User: What surface does this antibody Fv cover on acyl carrier protein from Acetobacteraceae?

Target: MINVQQNIAALASSEDVVLNALRVAVMRKLGSAGRRAPAIEDSSNLLEVGVVDSQGLLDLILEVEEVCGLMFDPGRINFEDGVTLRALALAFA

Starting design: VH: DVQLVESGGGLVQPGGSLRLSCTVSGITISSYPMTWVRQAPGKGLEYIGYIDSDGSTDYADSVKGRFTISKDTSKNTVYLQMNSLRAEDTAVYYCARYDPLRPIYDLWGQGTLVTVSS VL: DIQMTQSPSTLSASVGDRVTITCQSSQNLYSGRGLSWYQQKPGKAPKLLIYWGKHLQSGVPSRFSGSGSGTEFTLTISSLQPDDFATYYCAGSLTGPIWTFGQGTKLEIK

Predicted starting complex, target first:
Amino acid sequence: MINVQQNIAALASSEDVVLNALRVAVMRKLGSAGRRAPAIEDSSNLLEVGVVDSQGLLDLILEVEEVCGLMFDPGRINFEDGVTLRALALAFA
Amino acid sequence: DVQLVESGGGLVQPGGSLRLSCTVSGITISSYPMTWVRQAPGKGLEYIGYIDSDGSTDYADSVKGRFTISKDTSKNTVYLQMNSLRAEDTAVYYCARYDPLRPIYDLWGQGTLVTVSS
Amino acid sequence: DIQMTQSPSTLSASVGDRVTITCQSSQNLYSGRGLSWYQQKPGKAPKLLIYWGKHLQSGVPSRFSGSGSGTEFTLTISSLQPDDFATYYCAGSLTGPIWTFGQGTKLEIK
Repeated sequence: MINVQQNIAALASSEDVVLNALRVAVMRKLGSAGRRAPAIEDSSNLLEVGVVDSQGLLDLILEVEEVCGLMFDPGRINFEDGVTLRALALAFA
Repeated sequence: DVQLVESGGGLVQPGGSLRLSCTVSGITISSYPMTWVRQAPGKGLEYIGYIDSDGSTDYADSVKGRFTISKDTSKNTVYLQMNSLRAEDTAVYYCARYDPLRPIYDLWGQGTLVTVSS
Repeated sequence: DIQMTQSPSTLSASVGDRVTITCQSSQNLYSGRGLSWYQQKPGKAPKLLIYWGKHLQSGVPSRFSGSGSGTEFTLTISSLQPDDFATYYCAGSLTGPIWTFGQGTKLEIK
């Protein structure tokens, strides 16, 4: 079914594209600083594990907006729930 | 509920030292950047410095080299060590939580008064 | 360092008036991501009103709004209420946790 395949691809490309862009941006930031990349899971809090600081988090968001052509919505993420790759990915639309 | 309570303010001589505390309840400070902001009597708000979740710090030029921010996560407390105090350091000192996603200072304490006078 | 300049320094208005406070940044803040507005009453800590230039903080009355981009931003109160007597501050940042406050605007109700 062509329409079913198009709908599946659309769903996968939106969330997966943002999540992959986030992973790439994190790896680029670590590589530029000459740091070894730690194992980062989608549920890891990026601030607590030290992958990025608060300034780096803003840079990450701006890079993903540019790459994906989406806008970050701060109302779609709760800071108390943790700043994870999964939570960040859901905040772009 | 989240609450921030500053303490340790008082009267101190020029050149003296003072340590302020910001005790936090309702959240764990290890997860959040915390800031110090001051307000001289009748004046506006002035950023002093912050401590990030990973322990890194930054300071305004007006206090760099004299003030040090630290934290004790076991006591859920942030400190402001103030050395070589001057009359212009007289102010109400607030601690605040920094939310880097919005970004904002979304939670503030009530403040503690520091008076630097002979 | 970023510099934030507010105008006017003092504003007198009547209940029901529409008031506007202007904040100018020495550096481009784009769509206002690092631009926020605070209200402070005597003897109290500041209270957040607006973040990201235009987003209303939860619990803040809808008569408050923010607008602007680049280096010029405004806070508007569409119909002034007696509870709005206060000092208002803008705050700007480019580097995340490092913030500069404007000098404040004292709003006096006639």

Model: It covers a hydrophobic patch including target L57, P74, I77 and F79, bordered by acidic D53, E65 and E80. Binder residues are marked heavy or light, numbered sequentially along each chain; unmarked residues are the target's. Every structure, gain, loss and tie here is computed rather than measured.

User: What does heavy P103T + light T95S do in the first round?

Model: Heavy P103 has no stable contact, while the light T95 backbone hydrogen-bonds to Q55. The pair is computed to be neutral, so the start remains the running best. The new threonine finds no lasting partner, and the serine only grazes Q55.

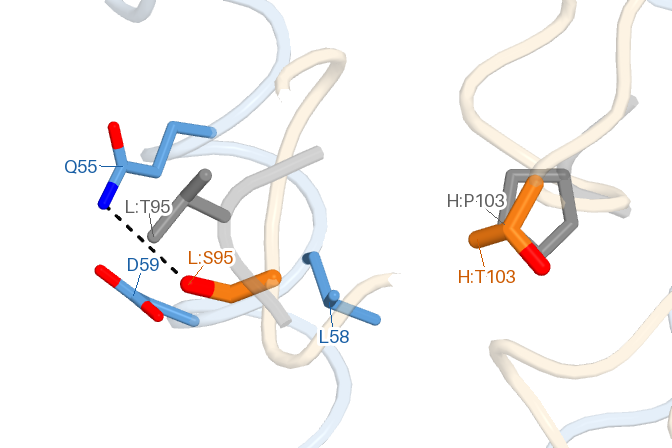
Light T95S + heavy P103T near Q55, L58 and D59, with old side chains gray, new ones orange and target residues blue. These views use one predicted model apiece and draw its polar contacts as dashes; only those that persist from model to model count as bonds in the text.

User: And heavy R102V?

Model: The arginine rests against P74 and hydrogen-bonds to the backbones of P74 and I77. Valine is inferior by the score and is dropped. No reliable complex emerges, but valine may be too short to cover P74.

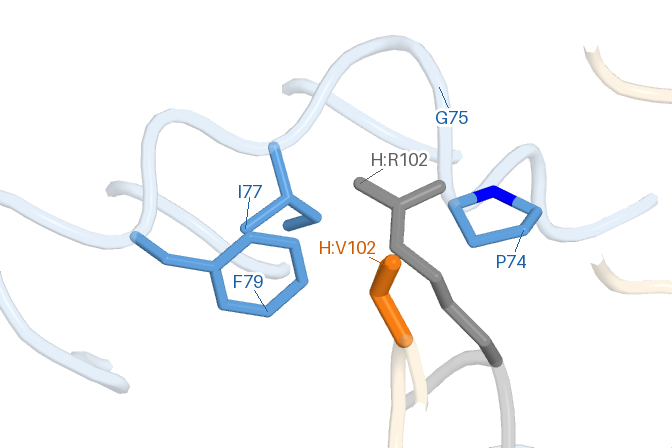
Heavy R102V beside P74, G75, I77 and F79.

User: What about light T95S alone?

Model: This again replaces the threonine whose backbone bonds to Q55. The result is about level with the running best, which stays. Contact with Q55 fades and heavy R97 settles against F79, suggesting that the bond is dispensable or compensated.

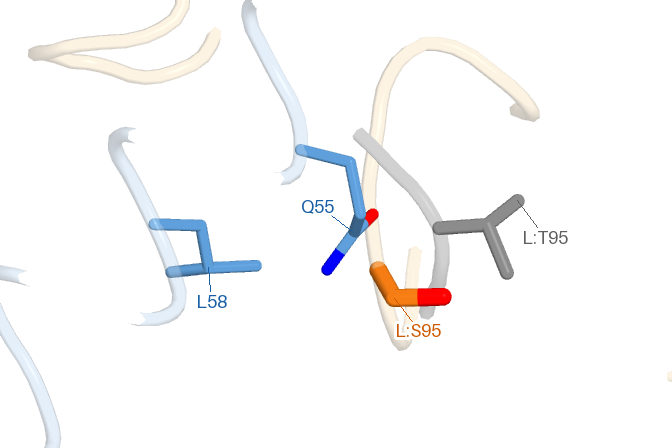
Light T95S with Q55 and L58.

User: How does heavy D54S + heavy R97W fare?

Model: The aspartate skims D53, and the arginine forms a salt bridge with E80. Together the changes are computed to be strongly unfavorable. The pose is uncertain; losing the charge pair is a plausible cause, though neither change is isolated.

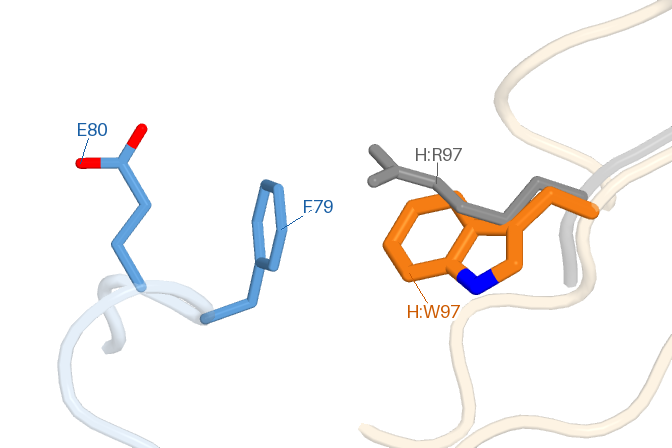
Heavy R97W near F79 and E80.

User: What happens with light R33L?

Model: This arginine lies against L62 and pairs with E65. By the score, leucine is far inferior. Its contacts cannot be assigned, but a purely hydrophobic side chain presumably cannot replace the salt bridge.

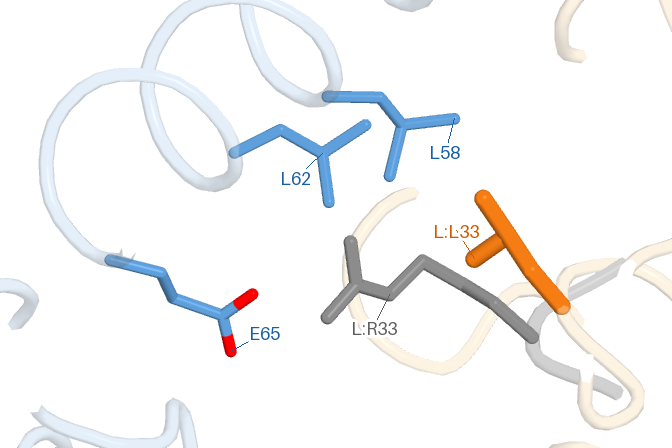
Light R33L alongside L58, L62 and E65.

User: And heavy Y32W + light Y51L?

Model: The heavy tyrosine contacts F79, and the light one, a framework residue, contacts P74. This pair is computed to be very unfavorable. Without a dependable structure, the loss cannot be traced to either change.

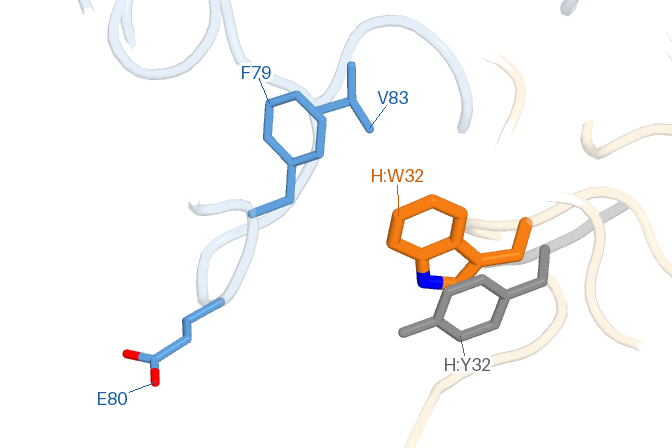
Heavy Y32W with F79, E80 and V83.

User: What does heavy P100L do?

Model: This CDR-H3 proline nestles against S54, L57 and F79. Leucine is markedly inferior by the score and leaves the placement unresolved. Proline's compact ring probably both fits this spot and restrains the loop.

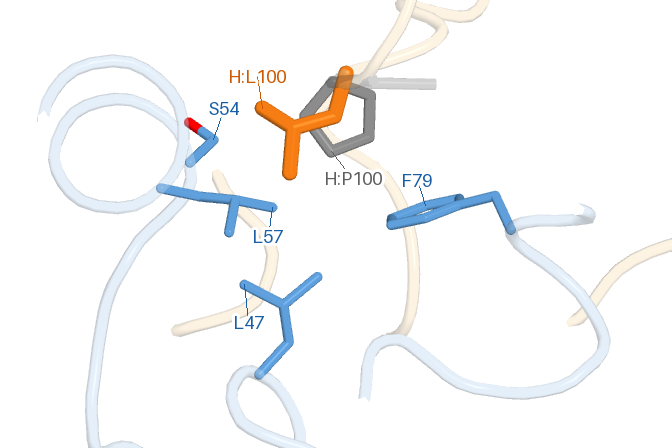
Heavy P100L among L47, S54, L57 and F79.

User: How about heavy R97S?

Model: Here only the arginine paired with E80 changes. Serine is computed to be unfavorable, so the start still stands. The geometry is uncertain, but the loss of positive charge is a likely reason.

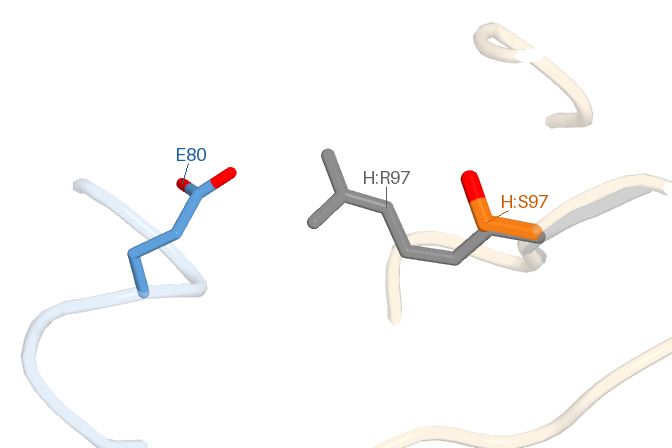
Heavy R97S near E80, overlaid on the earlier design's pose.

User: What comes of heavy Y32V + heavy R102Y?

Model: Heavy Y32 leans on F79, while heavy R102 touches P74 and bonds to the target backbone. The combination is superior by the score and becomes the running best. Valine keeps the F79 contact, and tyrosine covers P74 without the backbone bonds. Elsewhere, heavy S31 loses its hydrogen bond to E48, light W52 leaves F72, and heavy D106 no longer sits close to E80. Ring packing on proline and less repulsion between acids may help, but neither change can take the credit alone.

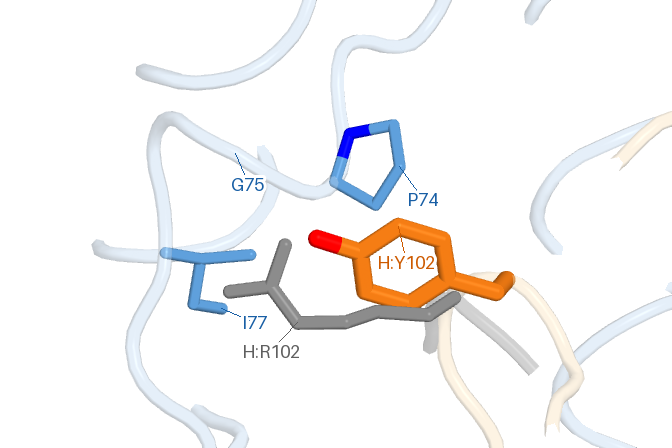
Heavy R102Y beside P74, G75 and I77.

User: From there, what about heavy D99M + heavy P100W?

Model: The aspartate brushes F79, and the proline still meets S54, L57 and F79. The variant is far inferior by the score, with no trustworthy pose. That fits a need for compact proline, although methionine may contribute.

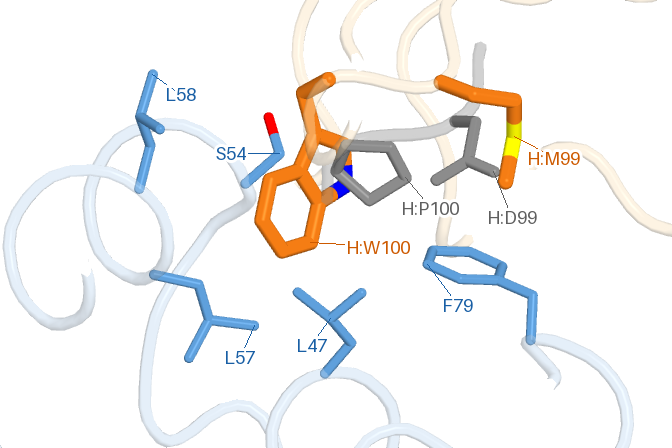
Heavy D99M + heavy P100W amid L47, S54, L57, L58 and F79.

User: And heavy R97D?

Model: The arginine still bridges to E80. Reversing its charge is computed to be highly unfavorable. No clear arrangement emerges, but aspartate would be expected to repel E80.

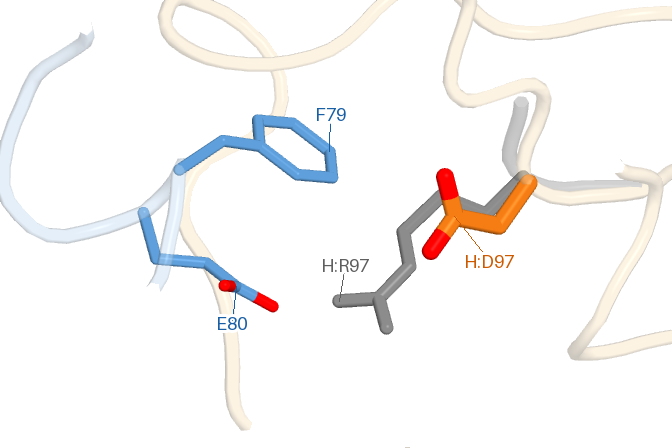
Heavy R97D with F79 and E80, superimposed on the earlier design's pose.

User: What does light R33N give?

Model: The arginine now touches L58 and L62 while pairing with E65. Asparagine is far inferior by the score. Its contacts are unknown, but like leucine it is shorter and uncharged, suggesting that reach and charge matter.

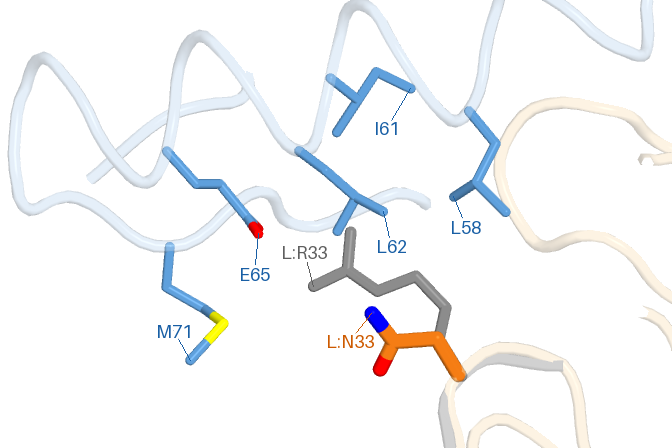
Light R33N near L58, I61, L62, E65 and M71, placed on the earlier design's pose.

User: How does light W52D + light I98M compare?

Model: The tryptophan rests on P74; the isoleucine has no consistent target partner. The pair is computed to be unfavorable. Neither new residue holds a contact, although heavy D52 gains packing against S54. Losing aromatic cover over P74 may explain it, but the changes are not separated.

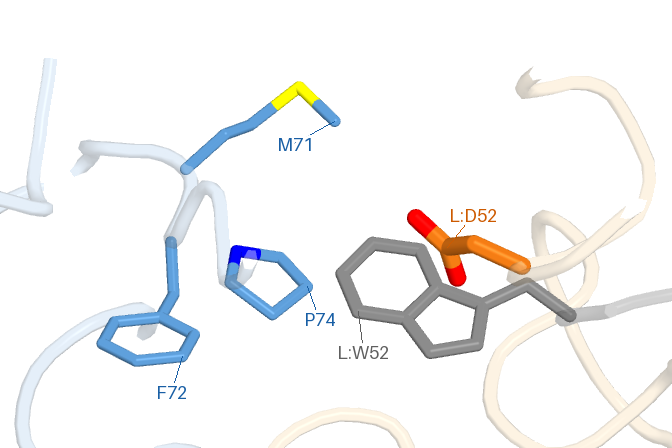
Light W52D beside M71, F72 and P74.

User: And heavy Y102F + light T95D?

Model: The tyrosine covers P74, and the threonine just reaches Q55. By the score this is greatly inferior, leaving the running best unchanged. With the pose undetermined, the cause could be the missing tyrosine hydroxyl, an added acid near an acidic surface, or both.

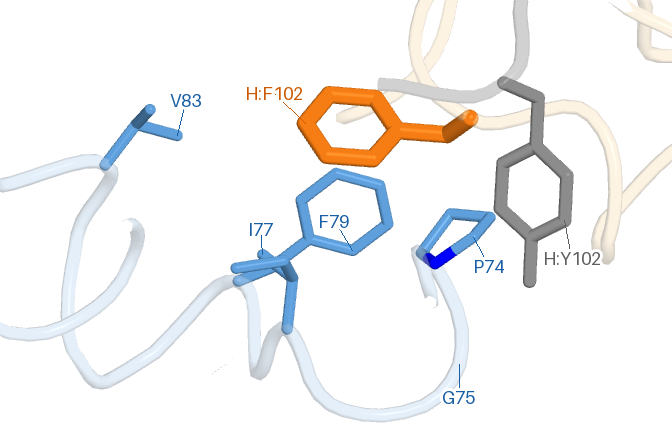
Heavy Y102F with P74, G75, I77, F79 and V83.

User: What about light G34T?

Model: This CDR-L1 glycine makes no persistent contact. Threonine is computed to be strongly favorable and joins the running best. It only brushes L58, but nearby light Y30 now lies against L58 and L62. The benefit is probably indirect, with a less flexible residue shaping the loop.

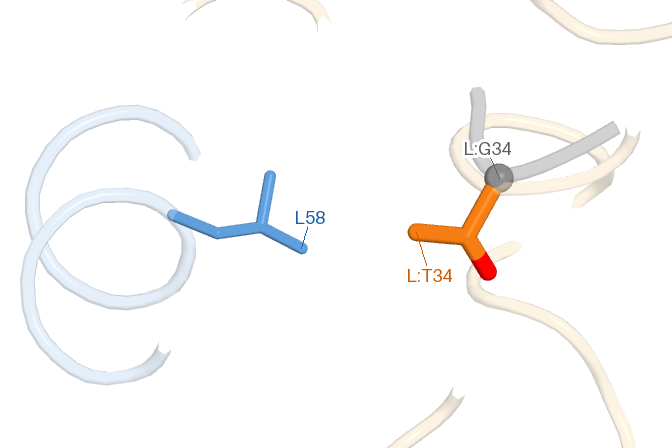
Light G34T next to L58.

User: How does heavy L101Y do?

Model: The leucine sits among F72, I77, F79 and V83. Tyrosine is far inferior by the score and is discarded. The complex is not reliably defined; this hydrophobic pocket may not accommodate a larger ring with a polar tip.

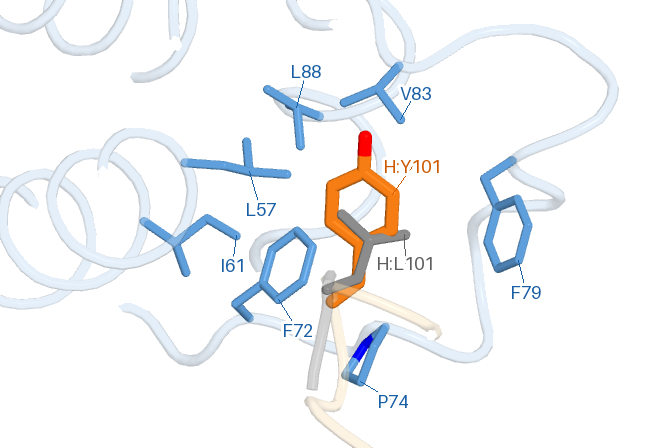
Heavy L101Y among L57, I61, F72, P74, F79, V83 and L88, overlaid on the earlier design's pose.

User: And heavy V32W?

Model: The valine contacts F79. Tryptophan is superior by the score and is kept. It lies against both F79 and E80 and hydrogen-bonds to E80, so its broad ring and NH group likely suit this edge. The earlier loss with tryptophan here may therefore reflect light Y51L or the different surrounding sequence.

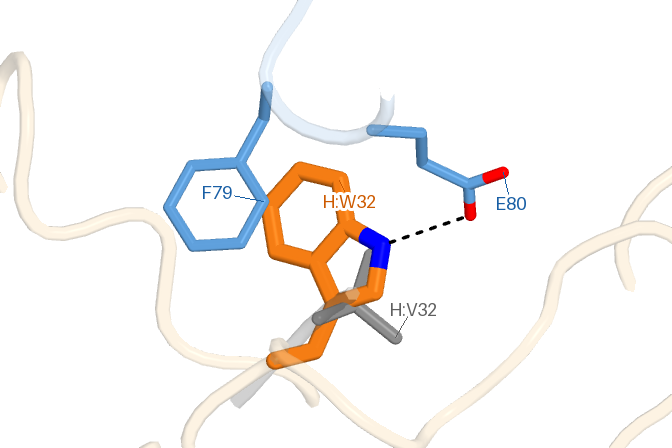
Heavy V32W beside F79 and E80.

User: Where does that leave the design?

Model: The overall best carries heavy Y32W + heavy R102Y + light G34T. It is far superior to the start by the score, and its interface is confidently predicted.

Final design: VH: DVQLVESGGGLVQPGGSLRLSCTVSGITISSWPMTWVRQAPGKGLEYIGYIDSDGSTDYADSVKGRFTISKDTSKNTVYLQMNSLRAEDTAVYYCARYDPLYPIYDLWGQGTLVTVSS VL: DIQMTQSPSTLSASVGDRVTITCQSSQNLYSGRTLSWYQQKPGKAPKLLIYWGKHLQSGVPSRFSGSGSGTEFTLTISSLQPDDFATYYCAGSLTGPIWTFGQGTKLEIK

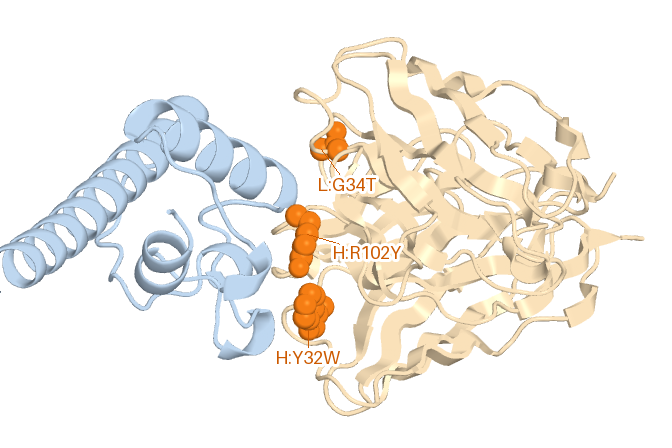
The whole final complex, with the target pale blue, the binder pale orange and side chains that differ from the start as orange spheres.

User: What does this target want from a binder?

Model: The predictions favor a hydrophobic center, with compact heavy P100 against L57 and F79 and aliphatic heavy L101 in the adjoining pocket. Around it they favor aromatics: heavy Y102 and light W52 on P74, heavy W32 at F79 and E80, and light Y30 on L58 and L62, apparently helped by light T34.

At the rim, they favor positive light R33 opposite E65, with hydrogen bonds from heavy D52 to S54 and from light Y30 and the light G96 backbone to Q55. Heavy R97 is also preferred over every replacement tried, although its E80 salt bridge is not among the final contacts. They argue against enlarging heavy P100 or heavy L101, putting a small side chain opposite P74, and removing the positive charge of light R33 or heavy R97.